An exposed leucine on a β-strand sat in the middle of this site, with side chains from both CDR1 and CDR3 of the starting nanobody gathered around it. The target was an ester cyclase from Flavobacteriaceae, and the surface around that leucine was largely polar or charged. All the structures here were predicted, and every change in binding was a computer's estimate from those structures, not a measurement.

Target sequence: MKQLQNKEIIKEMYDVILNRKEKDKANKYIDNEYLPKFNDVNKTLFESFPDILFEIEKIYSDNDNIVTFYNWAGTHTSDYRNIAATGKNIKVKGVSVYVLEDGKVINSKAMPDKLMFFQQLGLIPEDLLEKMMKSQ

Starting nanobody: QVQLQESGGGLVQAGGSLRLSCAASGRTDSIRRMAWFRQTPGKEREFVAAIILDNGETLYADSVKGRLTISRGNAKNTVSLQMNVLKPDDTAVYYCAALLLRRFRLTYYWGQGTQVTVSS

Numbering runs sequentially along each chain, not by an antibody scheme, which makes that leucine target L53. Every substitution was made in the binder and compared with the working design, meaning the best one so far.

The first step was L106I in CDR3. The leucine lay across target L53, E55, N71, W72, A73 and K91, with backbone hydrogen bonds to E55 and K91. The variant ranked better and became the working design. Isoleucine kept target L53, W72, A73 and E55, hydrogen bond included, but let go of N71 and K91, while binder F37 left target T75. A β-branched side chain favors an extended backbone, which may have suited pairing with the target strand.

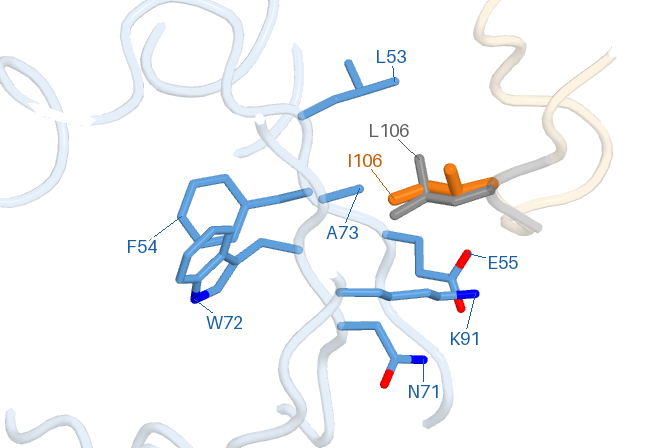
L106I beside target L53, E55, W72 and A73, with the old side chain gray, the new one orange and target residues blue. Throughout, dashed lines are the polar contacts of just the one model drawn; the text counts only contacts that most of the models share.

Next came R33T in CDR1. The arginine hydrogen-bonded to the backbone of target N19, D51 and I52 and rested against D51 and L53, though it also sat near the positive charge of target K21. This ranked worse, and the complex could not be modelled reliably. Threonine was probably too short to reach those backbone groups.

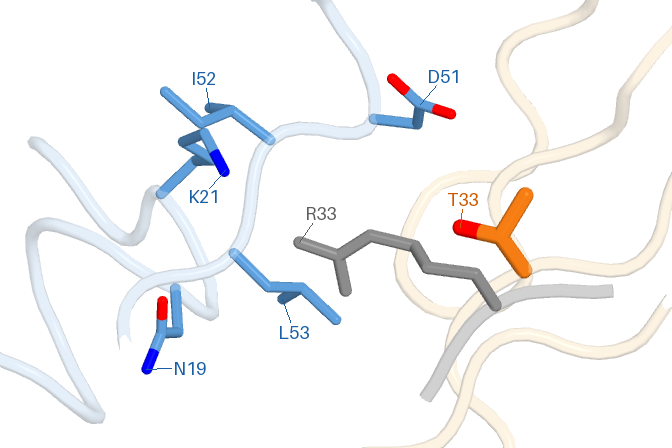
R33T with target N19, K21, D51, I52 and L53.

R33L replaced the same backbone-binding arginine with a hydrophobic residue. It ranked far worse, with no dependable pose. Leucine might have lain against target L53, but its side chain cannot donate hydrogen bonds, the likely requirement here.

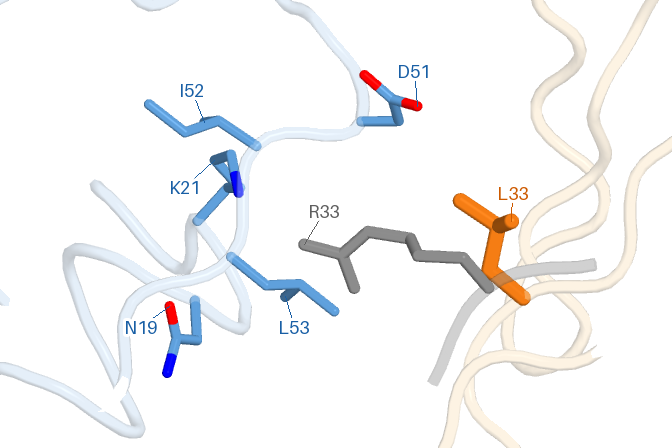
R33L with target N19, D51, I52 and L53.

In CDR2, D54L changed an aspartate that lay against target R20. The result ranked far worse, and its placement on the target was uncertain. Although the aspartate had shown no salt bridge, its negative charge plausibly suited the neighborhood of target R20 and K21 better than a hydrocarbon did.

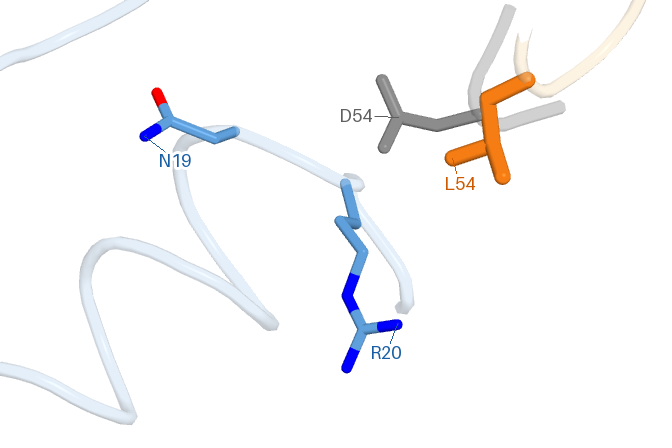
D54L near target N19 and R20.

L101I swapped a CDR3 leucine touching target L53 and E55 for its isomer. It ranked far worse and left no trustworthy contacts to inspect. Moving the branch closer to the backbone may have spoiled the fit or altered the loop. The same swap had helped at binder position 106, so how conservative a substitution is depends on where it sits.

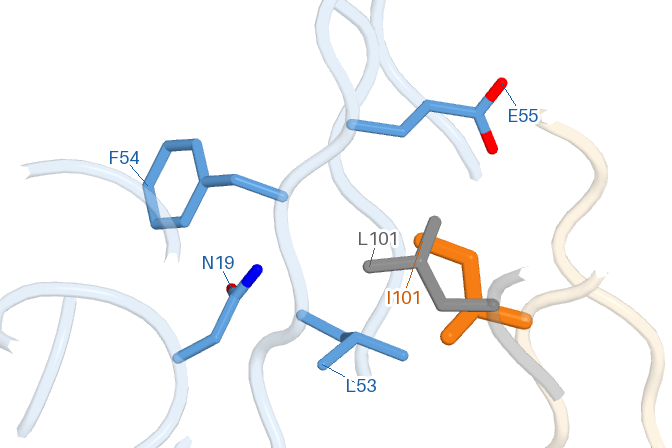
L101I with target N19, L53, F54 and E55.

With R33K, lysine took the place of the arginine bonded to the backbone of target N19, D51 and I52. The design ranked far worse and could not be placed with confidence. Positive charge alone was apparently not enough: arginine's flat guanidinium group can bridge several carbonyls in a way that lysine's single amine matches poorly.

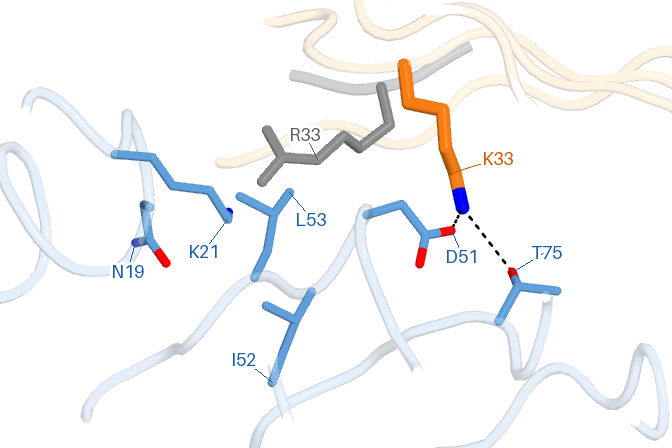
R33K among target N19, K21, D51, I52 and L53.

L99V shortened a CDR3 leucine resting on target L53. The ranking stayed about the same, so the working design kept leucine. Valine only grazed target L53, and binder F47 lost its contact with target G87, which suggests that neither contact was decisive.

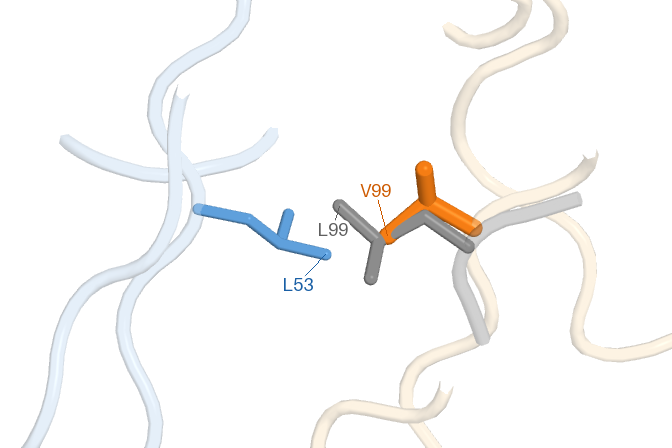
L99V next to target L53.

Back in CDR1, R32Q altered an arginine that formed a salt bridge with target D15 and touched L53, close to the like charge of target R20. It ranked far worse, and no clear binding arrangement emerged. Losing the salt bridge probably cost more than any relief from repulsion gained.

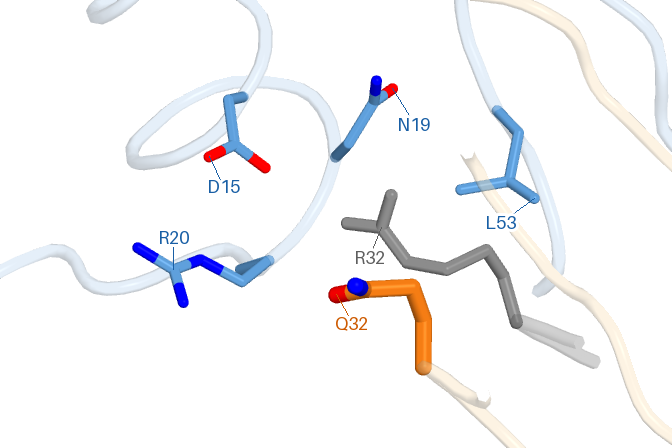
R32Q with target D15, N19, R20 and L53.

R32A cut that arginine, the partner of target D15 and L53, down to a methyl group. This also ranked far worse, without a reliable pose. Since a small residue failed as a polar one had, the trouble was more likely missing charge and reach than crowding.

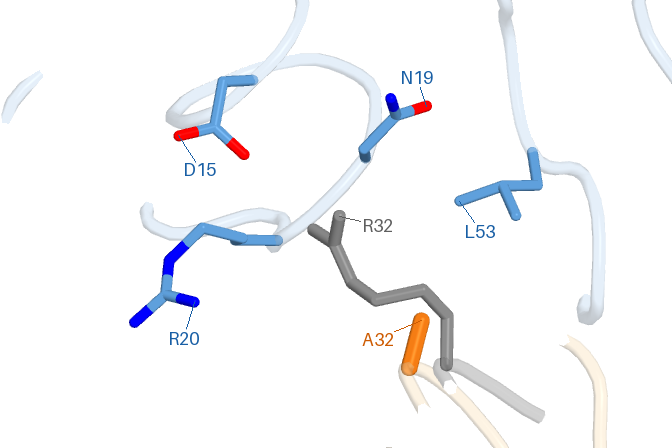
R32A with target D15, N19, R20 and L53.

The following step, L59I, concerned a CDR2 leucine lying on the target loop at P50 and D51. It ranked better and joined L106I in the working design. Isoleucine touched the same residues, but contacts shifted elsewhere. Binder F37 regained target T75 and binder W110 met target N89. Meanwhile binder F47 left target G87, binder I52 left target D51, and binder Y108 lost its hydrogen bond to target N89. The nanobody may have settled a little differently, though no single contact explained the gain.

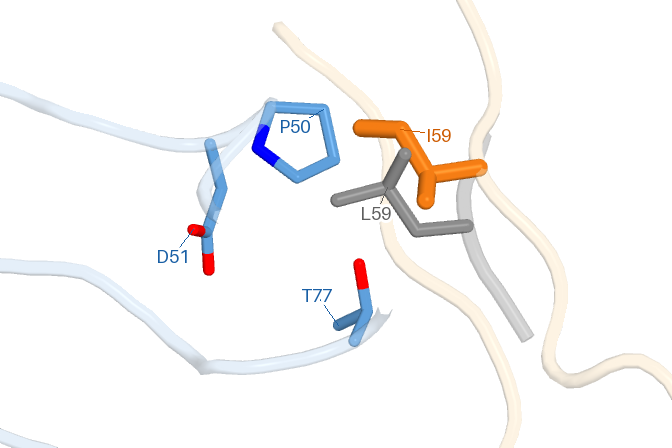
L59I against target P50, D51 and T77.

F104N replaced a CDR3 phenylalanine that only brushed target E55 and I56. The variant ranked far better and was carried forward. Asparagine made equally marginal contact, and the only addition was binder I59 reaching target T77, so the contacts hardly accounted for so large a change. Asparagine may have favored the loop's turn, or been more comfortable in solvent than an aromatic ring.

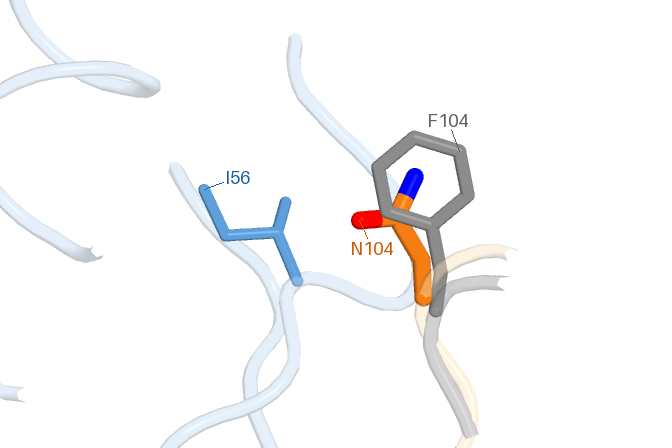
F104N near target I56.

I106R put a long, charged side chain where isoleucine now covered target L53, F54, E55, W72 and A73 and made a backbone hydrogen bond to E55. It ranked far worse, and the prediction gave no convincing complex. Even with target E55 nearby as a possible charge partner, this patch seemed to prefer a compact hydrophobic residue.

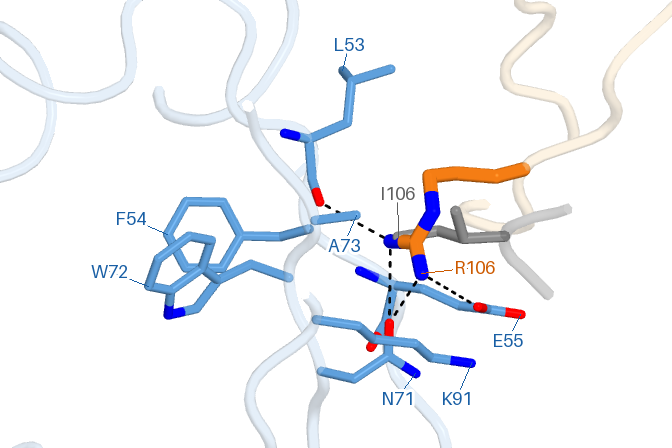
I106R with target L53, F54, E55, W72 and A73.

L100M changed a CDR3 leucine in only glancing contact with target L53. It ranked about level with the working design and was not kept. Methionine found no consistent contact with the target, as might be expected of a position with little part in the interface.

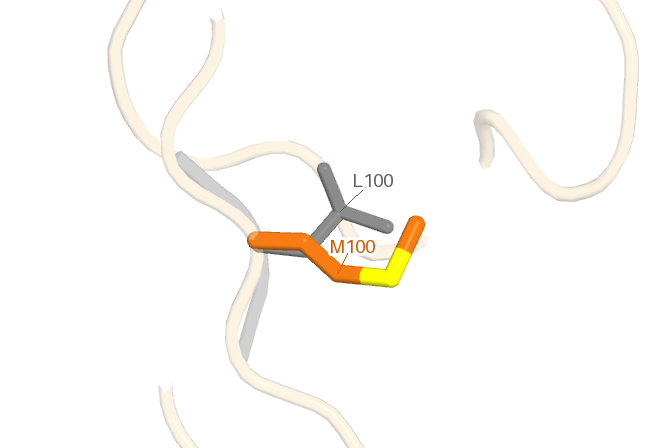
L100M, with no target residue close enough to be drawn.

Y108F removed the hydroxyl from a CDR3 tyrosine lying against target N89. It ranked worse, although the ring still touched N89. The tyrosine's hydrogen bond had already disappeared with L59I, so the contacts left this unexplained. Perhaps the hydroxyl suited a polar, partly exposed edge.

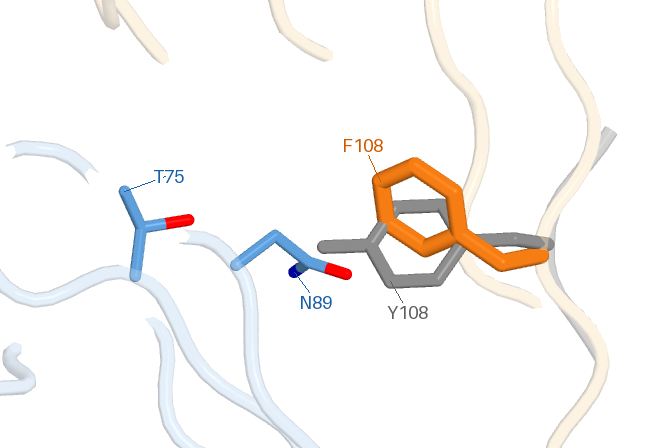
Y108F beside target T75 and N89.

R32Y placed an aromatic ring where arginine paired with target D15 and touched L53. The design ranked far worse and had no reliable pose of its own. Tyrosine offered bulk and a hydrogen-bonding group but, like glutamine and alanine, no positive charge, which again pointed to the salt bridge.

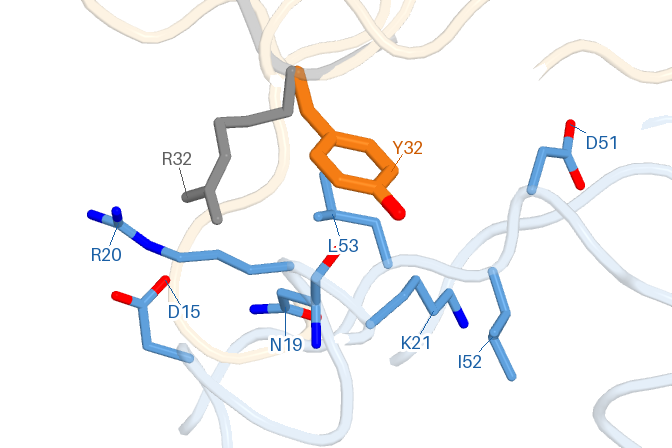
R32Y laid onto the earlier design's pose, with target D15, N19, R20 and L53.

R33T was then repeated on the updated working design, where the arginine still bonded to the backbone of target N19, D51 and I52. Once more it ranked worse, but this time the contacts could be read. Threonine touched only target D51. Binder R32 lost its salt bridge to target D15, while binder I52 and D54 came away from target K21 and R20. New contacts from binder I52, L99 and L101 to target P50, D51 and N19, respectively, did not compensate. R33 therefore seemed to hold its neighbors in place too, though why threonine cost less than leucine or lysine remained unclear.

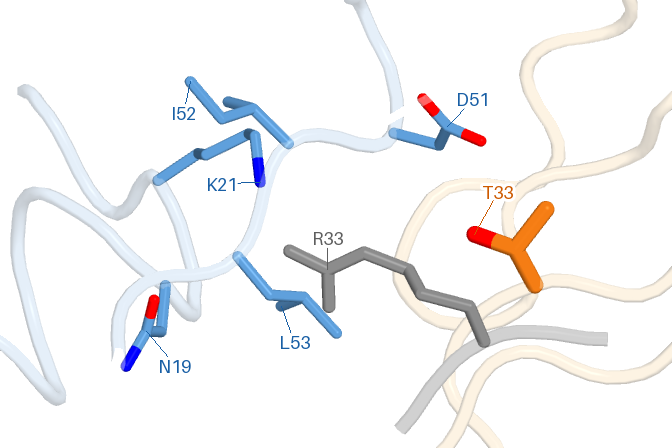
R33T in the updated design, with target N19, K21, D51, I52 and L53.

The best design overall was L59I+F104N+L106I. It ranked far better than the start, and its interface was predicted with moderate confidence.

Final nanobody: QVQLQESGGGLVQAGGSLRLSCAASGRTDSIRRMAWFRQTPGKEREFVAAIILDNGETIYADSVKGRLTISRGNAKNTVSLQMNVLKPDDTAVYYCAALLLRRNRITYYWGQGTQVTVSS

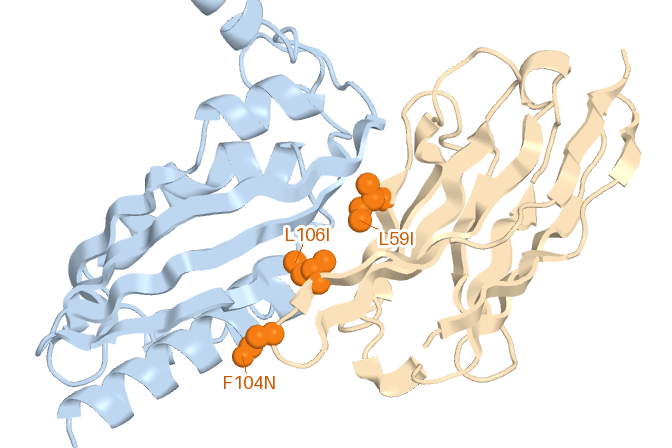
The whole final complex, with the target pale blue, the binder pale orange and the side chains that differ from the start as orange spheres.

For this target, the predictions favored a binder anchored by arginines in CDR1, with R32 pairing with target D15 and R33 bonding to the backbone of target N19, D51 and I52. Around target L53 they favored aliphatic side chains of particular shapes, leucine at binder position 101 and isoleucine at 106, with another isoleucine at 59 over the target's P50 loop. Toward the edges they preferred polar groups on the binder: D54 beside target R20, Y108 beside target N89, and asparagine over phenylalanine at 104. Binder positions 99 and 100 tolerated the mild changes tried, while the framework contacts, including the salt bridge from binder E44 to target K88, went untested. The changes to avoid, as far as predicted binding goes, were replacing either arginine (even with lysine at 33), putting leucine at 54 or isoleucine at 101, bringing arginine into 106, and removing the hydroxyl at 108.